The target was a FeoA domain-containing protein from the Terrabacteria group of bacteria; the sequence used may represent just one of its domains.

Target sequence: MTLDSANKGQKIEIINIPDANIRVQAIRLGIYEGSKLICSEKLPAGPVILQNRMQEIAIGRNLARKIKVKLV

The binder was an antibody Fv, made of a VH and a VL domain. Residues are numbered sequentially along each chain, not by an antibody numbering scheme.

Starting design: VH: EVQLVQSGAEVKKPGESLKISCKGSGYTSTHLYIGWVRQMPGKGLEWMGIIDILDGDIRYSPSFQGQVTISADKSISTAYLQWSSLKASDTAMYYCARYGLPKFRADFWGQGTLVTVSS VL: DIQMTQSPSSLSASVGDRVTITCRASQSVSNYLNWYQQKPGKAPKLLIYAASSLQSGVPSRFSGSGSGTDFTLTISSLQPEDFATYYCQQIKGSALTFGQGTKVEVK

A model of the two together, with the target as the first chain:
Amino acid sequence: MTLDSANKGQKIEIINIPDANIRVQAIRLGIYEGSKLICSEKLPAGPVILQNRMQEIAIGRNLARKIKVKLV
Amino acid sequence: EVQLVQSGAEVKKPGESLKISCKGSGYTSTHLYIGWVRQMPGKGLEWMGIIDILDGDIRYSPSFQGQVTISADKSISTAYLQWSSLKASDTAMYYCARYGLPKFRADFWGQGTLVTVSS
Amino acid sequence: DIQMTQSPSSLSASVGDRVTITCRASQSVSNYLNWYQQKPGKAPKLLIYAASSLQSGVPSRFSGSGSGTDFTLTISSLQPEDFATYYCQQIKGSALTFGQGTKVEVK
């Protein structure tokens, strides 16, 4: 499934981050293939918000449609 | 230090086109959400819409859908607001704002662009 | 769309007064509610986010409370620089609507 289809409260694992530019920035935030995160919010007018312990991370909706994830 | 710098004031006639800009600098995040806000003279704030400069995701307020165009050029970190045919009722101050984490709040604002449309 | 209604539309107050402004949402916005201050000729400034979290650099006399549909901004002891217009904004809905504003004027 894609990250854009995740729902609030679901725990997900990142399978693939295809954009190299986003992958570099995501690594700085602790997000990489194999990362386990909680979808803490999905805002209709904004991003998918992920939580990794104490850190919130915003992913734009067009990019979220390109990131492959699985439920865990 | 995040900064948003808007293009200068405009004096226009009805029927003319216009494109105003909001340039950001000082970002450390990958996504940059820029919202546009109208304030008519003596009135409150009205949210017009928002764009993610990085991936082009756009949302419009229903009140502004079809009335304006929001766009971006990510190579220069700039969002745009444009009209194809201005009306006198478009006379207002226009702000841009960055919506960021935590909690997707409008924590940085541009200085505003005054648009005056008169015969 | 989620409508935001502020009360009052305006108020007169003196330096030192406790000022309370309310904002009501037409449906639940959870804690996705922000407060802004705007002085004449200036851009809005963020005061409170997530209903009750104080933005960095904002004086502690400002506080926010509430969740769901009913929210309050409180200024515990009004200062001369606090005469301004205050707006709430919800960010839960598909449009990020503002309240109509509350003008705080010198008495």
């Amino acid at each position: 499934m894609t990250l854009d289809s995740a729902n609030k409260g679901q725990k997900i694992e990142i399978i693939n981050i295809p954009d190299a530019n986003i992958r570099v920035q995501a690594i700085r935030l602790g997000i990489y293939e194999g990362s386990k995160l909680i979808c803490s919010e999905k805002l209709p007018a904004g991003p998918v918000i992920l939580q990794n312990r104490m850190q919130e991370i915003a992913i734009g909706r067009n990019l979220a449609r390109k990131i492959k994830v699985k439920l865990v | 230090e995040v900064q948003l710098v808007q293009s200068g004031a405009e004096v226009k006639k009805p029927g003319e086109s216009l494109k105003i800009s909001c340039k950001g600098s000082g970002y450390t995040s990958t996504h940059l959400y820029i919202g546009w806000v109208r304030q008519m003279p003596g009135k409150g704030l009205e949210w017009m819409g928002i764009i993610d400069i990085l991936d082009g995701d756009i949302r419009y307020s229903p009140s502004f859908q079809g009335q304006v165009t929001i766009s971006a050029d990510k190579s220069i970190s700039t969002a745009y607001l444009q009209w194809s045919s201005l009306k006198a009722s478009d006379t207002a101050m226009y702000y841009c704002a960055r919506y960021g984490l935590p909690k997707f709040r409008a924590d940085f604002w541009g200085q505003g662009t005054l648009v005056t449309v008169s015969s | 769309d989620i409508q935001m209604t502020q009360s009052p539309s305006s108020l007169s107050a003196s330096v030192g007064d406790r000022v309370t402004i309310t904002c009501r949402a037409s449906q639940s916005v959870s804690n996705y509610l922000n407060w802004y201050q705007q002085k004449p000729g200036k851009a809005p400034k963020l005061l409170i986010y997530a209903a009750s979290s104080l933005q960095s650099g904002v004086p502690s006399r400002f506080s926010g409370s509430g969740s769901g549909t009913d929210f309050t901004l409180t200024i515990s002891s009004l200062q001369p620089e606090d005469f301004a217009t205050y707006y709430c904004q919800q960010i839960k809905g598909s449009a990020l609507t503002f309240g109509q504003g509350t003008k705080v004027e010198v008495k």

The site on the target centered on a loop at Pro44 and Ala45, the strand residues around it from Glu41 to Ile49, and a strand from Glu56 to Ile59 that led through Gly60 into a helix beginning at Arg61. Another helix, bearing Gln25, Arg28 and Leu29, lay at the edge. All structures and binding effects described here were predicted by computation, not measured in a laboratory.

Each variant was made from the best design so far, called the parent sequence, and compared with it.

## Variant 1: VH Asp57→Arg and VH Arg59→Asn

Binding-wise, the variant combining VH Asp57→Arg and VH Arg59→Asn was predicted to be improved. In CDR-H2, VH Asp57 had rested against target Arg61, while VH Arg59 had hydrogen-bonded to the backbone of target Pro44, close to the like charges of target Arg61 and Arg65.

The new VH Arg57 hydrogen-bonded to the backbone of both target Pro44 and Gly46, though it too lay near those arginines. VH Asn59 kept the old contact with target Ala45. Nearby, VH Asp55 gained a hydrogen bond to the backbone of target Arg61, and VH Tyr33 lost contact with target Gly60.

Arginine can donate hydrogen bonds to several carbonyls at once, and position 57 may have offered a better approach to this loop. The mutations were made together, so neither could take sole credit. Both were carried forward.

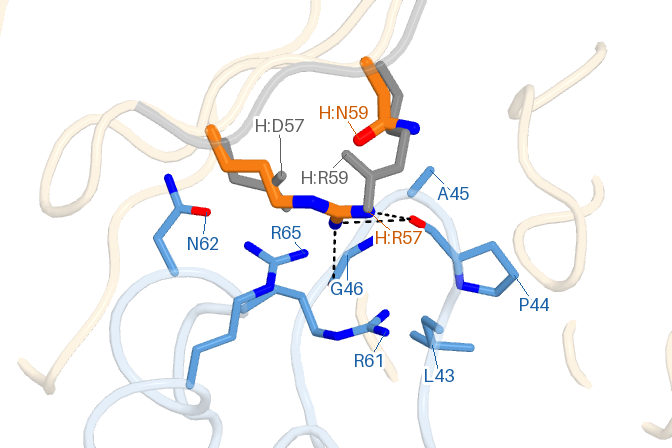
VH Asp57→Arg and VH Arg59→Asn near target Pro44, Ala45, Gly46 and Arg61, with old side chains in gray, new ones in orange and target residues in blue. Dashes in these pictures mark polar contacts in a single prediction; the text goes by what most predictions agree on, which may be fewer bonds.

## Variant 2: VH Asp55→Asn

In simulations of the complex, the VH Asp55→Asn variant bound far less favorably than the parent sequence. The aspartate had hydrogen-bonded to the backbone of target Arg61, Asn62 and Leu63, at the start of their helix. The first turn of a helix exposes backbone NH groups and carries partial positive charge, which suits a carboxylate.

Asparagine has nearly the same shape, but lacks the charge and replaces an acceptor with a donor, probably spoiling that fit. The variant could not be placed reliably on the target, and the aspartate stayed.

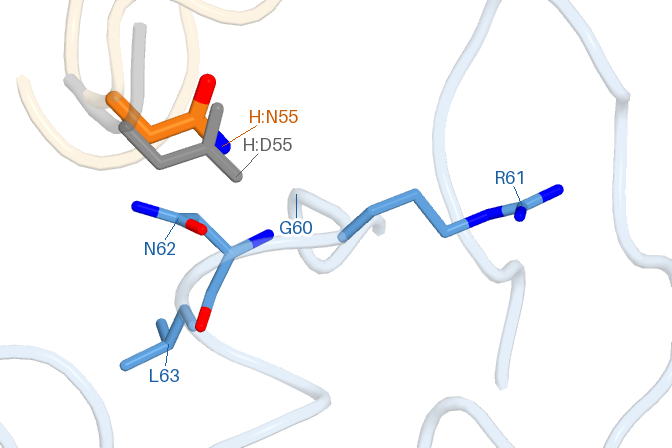
VH Asp55→Asn beside target Gly60, Arg61, Asn62 and Leu63.

## Variant 3: VH Leu101→Trp

VH Leu101→Trp versus the parent sequence, in predicted binding: advantage to the parent. This CDR-H3 leucine had lain across target Ile49, Glu56, Ile57 and Ala58. Tryptophan kept target Ile49 and Ala58 and reached Pro47, but gave up Glu56 and Ile57. The broad, rigid ring apparently followed this strand less well than leucine, which was retained.

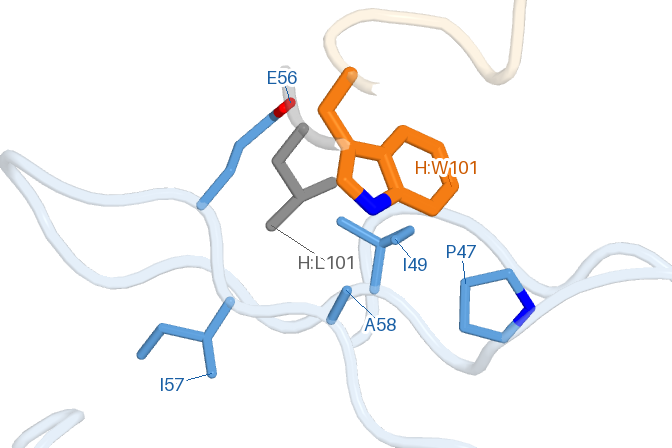
VH Leu101→Trp with target Pro47, Ile49, Glu56, Ile57 and Ala58.

## Variant 4: VL Ile91→Val

Predicted binding was essentially unchanged by VL Ile91→Val. Both side chains only grazed target Leu43, so shortening this CDR-L3 residue probably removed little of value. VH His31 lost a contact with target Ala58 and VH Asp55 lost its hydrogen bond to target Leu63, without evident cost. The parent sequence was kept.

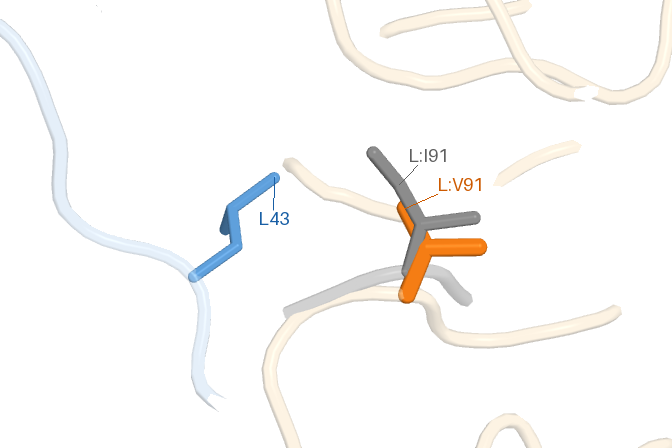
VL Ile91→Val near target Leu43.

## Variant 5: VL Gly93→Asn

The modelled VL Gly93→Asn variant bound less favorably than the parent sequence. Like the glycine, asparagine merely brushed target Pro44 and Ala45. Elsewhere, the salt bridge from VL Lys92 to target Glu41 disappeared, as did the hydrogen bond from VH Asp55 to target Leu63.

Glycine permits tight turns that other residues adopt less easily, so a side chain here may have disturbed CDR-L3 while adding no useful contact. The mutation was discarded.

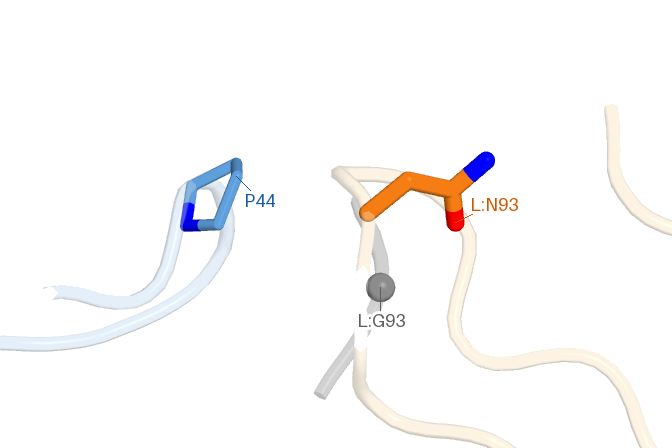
VL Gly93→Asn near target Pro44.

## Variant 6: VH Asn59→Arg and VL Ile91→Ala

When VH Asn59→Arg with VL Ile91→Ala was set against the parent sequence, the predicted advantage went to the parent. VH Asn59 had sat against target Ala45. The restored arginine only skimmed target Pro44 and Ala45, without the hydrogen bond it had made in the starting design, perhaps because VH Arg57 now occupied that backbone.

VL Ala91 remained as marginal to target Leu43 as the isoleucine had been. The loss could not be assigned to either mutation, and neither was kept.

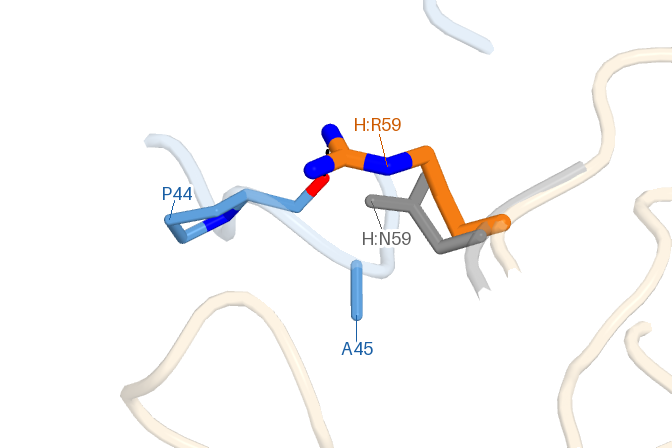
VH Asn59→Arg near target Pro44 and Ala45.

## Variant 7: VL Ile91→Phe

For binding, the VL Ile91→Phe variant was predicted to be about unchanged. The larger ring turned a glancing touch on target Leu43 into real nonpolar contact, but VL Lys92 lost its salt bridge with target Glu41. The effects may have offset each other, or both may have been minor. VL Ile91 stayed.

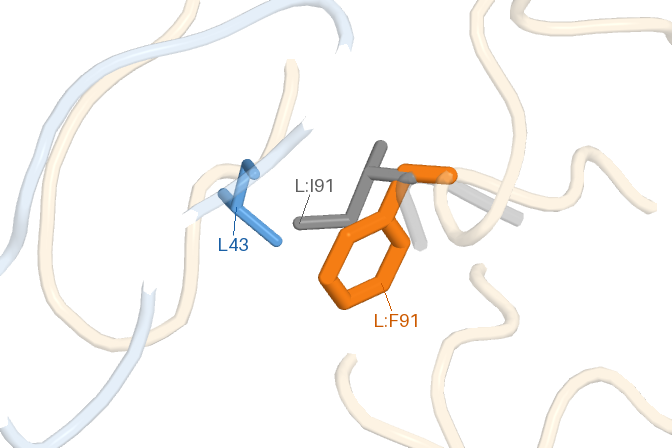
VL Ile91→Phe beside target Leu43.

## Variant 8: VL Lys92→Gly

In simulations, the VL Lys92→Gly variant bound about as favorably as the parent sequence. The lysine had paired with target Glu41, but had also lain near the like charge of target Lys8. Glycine lost both interactions and only brushed target Pro44.

Meanwhile, VH Lys103 formed its own salt bridge with target Glu41. That replacement, along with relief from repulsion, may explain why a whole side chain was dispensable. The parent sequence remained in place.

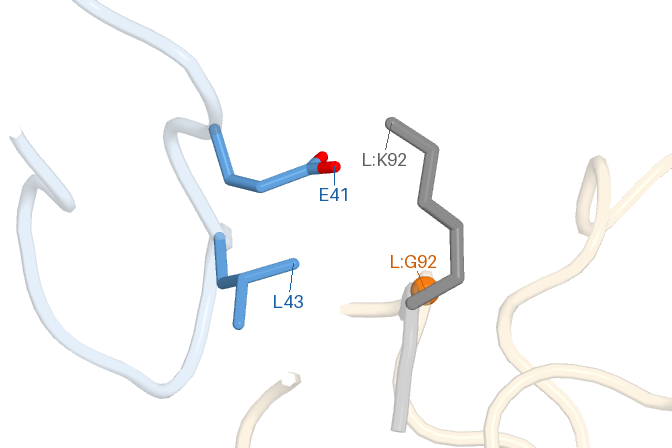
VL Lys92→Gly with target Glu41 and Leu43.

## Variant 9: VH Tyr33→Phe

VH Tyr33→Phe versus the parent sequence, in computed binding: advantage to the variant. Both rings in this CDR-H1 position lay against target Gly46 and Pro47, so the contacts alone did not explain the gain. The tyrosine hydroxyl had made no hydrogen bond to the target, and removing it may have avoided the cost of partly burying an unpaired polar group. This variant became the parent sequence.

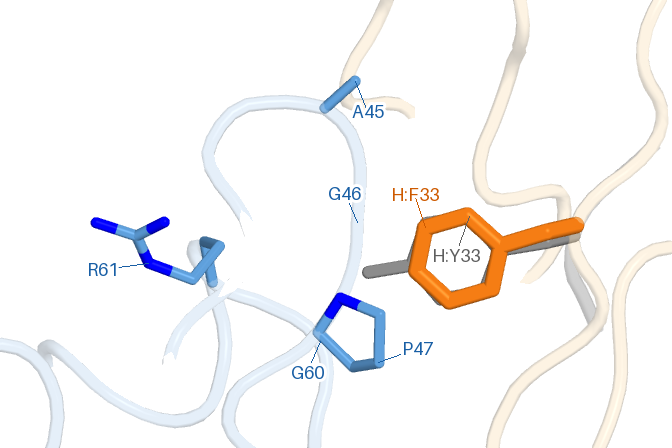
VH Tyr33→Phe with target Ala45, Gly46, Pro47, Gly60 and Arg61.

## Variant 10: VH Ile50→Met

Binding was predicted to improve with VH Ile50→Met. Methionine touched target Ala45, just as isoleucine had. The difference appeared at VH His31, which gained contacts with target Ile59 and Gly60 and a hydrogen bond to the Gly60 backbone, all seen earlier in the starting design.

The flexible, unbranched methionine may have let the neighboring loops settle more closely onto the target. The mutation was carried forward.

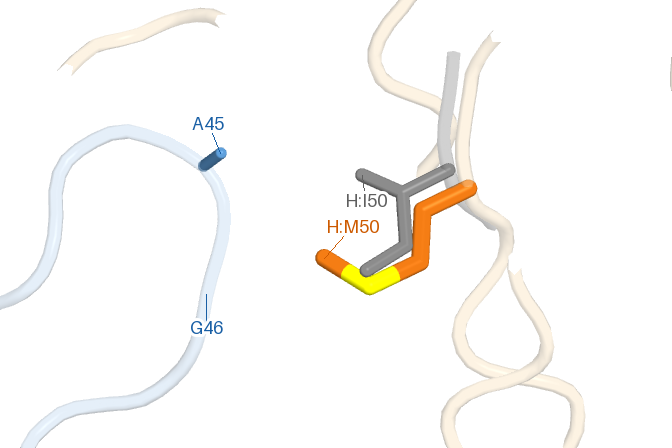
VH Ile50→Met near target Ala45 and Gly46.

## Variant 11: VH Thr30→Leu

In the modelled complex, the VH Thr30→Leu variant bound less favorably than the parent sequence. Threonine had touched only target Leu29, whereas leucine also reached Gln25 and Arg28. However, neighboring VH His31 lost its hold on target Gly60 and Leu63, hydrogen-bonding to the backbone of target Ala58 instead. VL Tyr32 gained a hydrogen bond to target Glu41.

Extra bulk at the edge of the site seemed to have displaced more valuable contacts, and the threonine was retained.

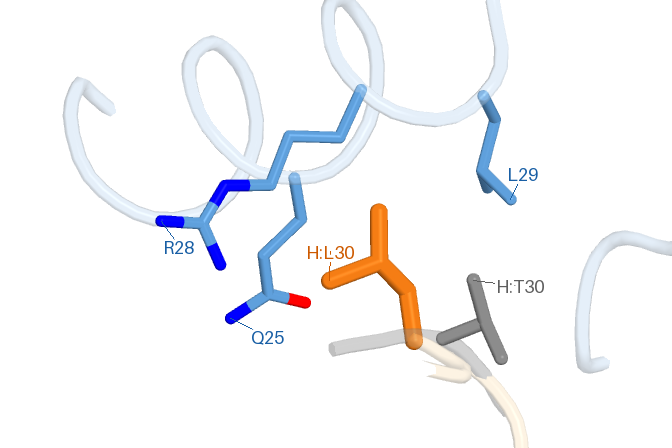
VH Thr30→Leu beside target Gln25, Arg28 and Leu29.

## Variant 12: VH Asp55→Trp and VH Pro102→Gln

Comparing VH Asp55→Trp plus VH Pro102→Gln with the parent sequence gave a large predicted advantage to the parent. No dependable binding arrangement emerged for the variant. Tryptophan could not reproduce the aspartate's hydrogen bonds to the backbone of target Arg61, Asn62 and Leu63. VH Pro102 had only grazed target Glu56, but may have stiffened CDR-H3.

Given the result with asparagine, losing VH Asp55 was a plausible cause, although the glutamine's effect was not isolated. Both mutations were dropped.

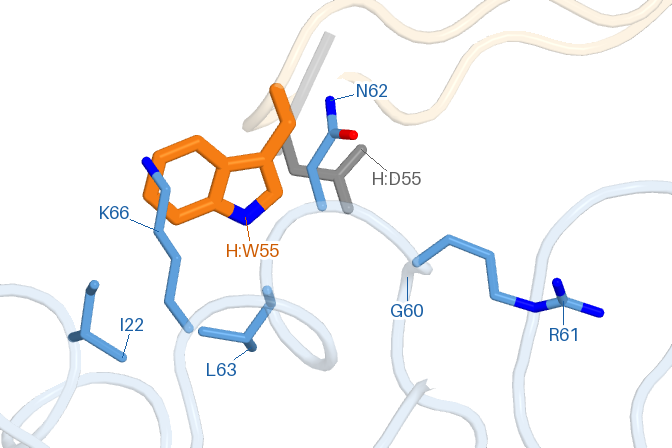
VH Asp55→Trp with target Gly60, Arg61, Asn62 and Leu63.

## Variant 13: VH Thr30→Leu and VL Leu96→Ala

Binding-wise, the variant pairing VH Thr30→Leu with VL Leu96→Ala was predicted to be impaired. VH Leu30 extended beyond target Leu29 to Gln25 and Ala26, and VH His31 again lost contacts, this time with target Ile59, Gly60 and Leu63. VL Leu96 had helped cover target Ala45, whereas the shorter alanine made no lasting contact. VL Lys92 gained a contact with target Glu41.

Because VH Thr30→Leu had been unfavorable alone, the cost of shortening VL Leu96 remained uncertain. Neither mutation was adopted.

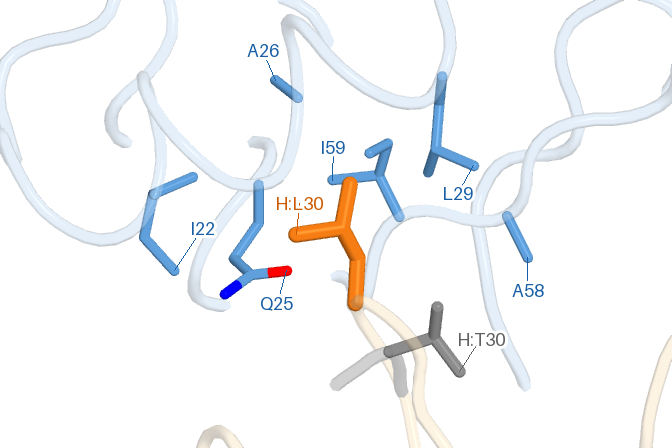
VH Thr30→Leu with target Gln25, Ala26 and Leu29.

## Variant 14: VH Arg57→Met

In simulations with the target, the VH Arg57→Met variant bound far less favorably than the parent sequence. Methionine still leaned on target Arg61 and removed the like-charge pairing with target Arg61 and Arg65, but it lost the hydrogen bonds to the backbone of target Pro44 and Gly46 and the contact with Asn62. VH His31 also let go of target Ile59 and Gly60.

A new hydrogen bond from VH Asn59 to the backbone of target Ala45 did not compensate. The arginine's hydrogen bonds apparently outweighed any repulsion, and it was kept.

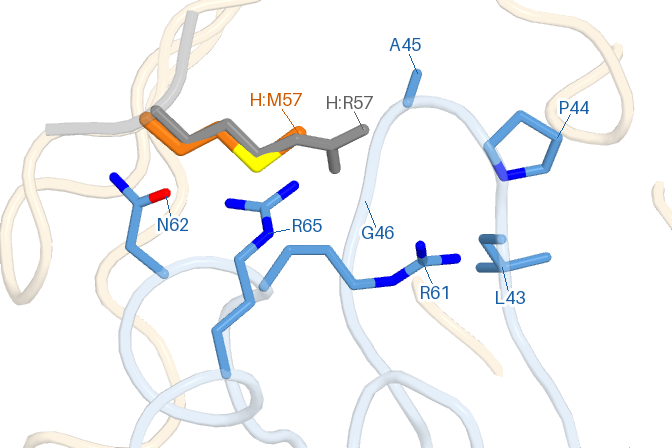
VH Arg57→Met with target Pro44, Gly46, Arg61, Asn62 and Arg65.

## Variant 15: VL Gly93→Val

VL Gly93→Val versus the parent sequence, in predicted binding: a large advantage to the parent. Valine lost even the glycine's faint contact with target Pro44 and Ala45. VL Lys92 parted from target Glu41 and Lys8, while VL Tyr32 gained a hydrogen bond to Glu41.

That salt bridge had been lost harmlessly in other variants, so a distorted CDR-L3 was a likelier explanation. Valine branches next to the backbone and tolerates glycine-like turns even less than asparagine does. The glycine stayed.

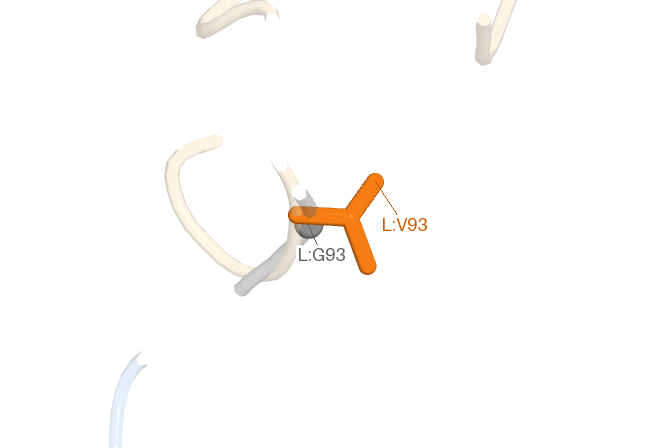
VL Gly93→Val, with no target residue close enough to be drawn.

## The final design

The best design overall was variant 10, carrying VH Tyr33→Phe, Ile50→Met, Asp57→Arg and Arg59→Asn, with VL unchanged. It was predicted to bind far better than the starting design, although confidence in its modelled interface was moderate.

Final design: VH: EVQLVQSGAEVKKPGESLKISCKGSGYTSTHLFIGWVRQMPGKGLEWMGMIDILDGRINYSPSFQGQVTISADKSISTAYLQWSSLKASDTAMYYCARYGLPKFRADFWGQGTLVTVSS VL: DIQMTQSPSSLSASVGDRVTITCRASQSVSNYLNWYQQKPGKAPKLLIYAASSLQSGVPSRFSGSGSGTDFTLTISSLQPEDFATYYCQQIKGSALTFGQGTKVEVK

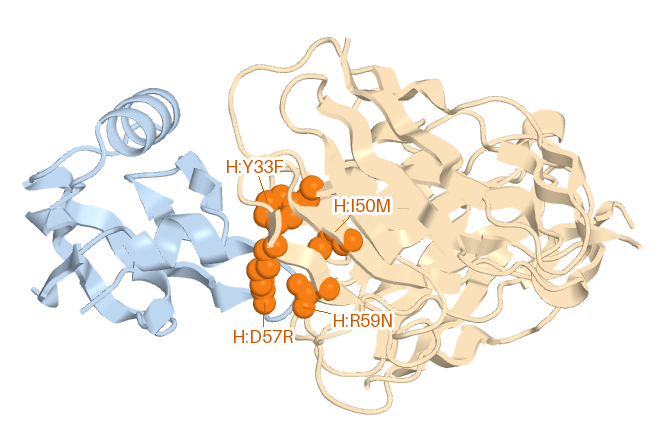
The whole final complex, with the target in pale blue, the binder in pale orange and side chains that differ from the start as orange spheres.

## What the target wants from a binder

Above all, the predictions favored polar side chains matched to the target's exposed backbone: a carboxylate at VH 55 for the helix starting at target Arg61, and an arginine at VH 57 for target Pro44 and Gly46. VH His31 contact with target Gly60 also tended to accompany better predicted binding.

Around these anchors, they favored well-fitted nonpolar residues: phenylalanine at VH 33 over target Gly46 and Pro47, methionine at VH 50 against target Ala45, and leucine at VH 101 along the strand from target Glu56 to Ala58. VH Asn59, VH Phe104 and VL Leu96 also lined the Pro44 loop region, though none was tested alone. VL 91 tolerated valine or phenylalanine, and VL Lys92 was replaceable.

The predictions disfavored removing the VH 55 carboxylate or the VH 57 hydrogen-bond donors, adding bulk at VH 30 or VH 101, and replacing the glycine at VL 93.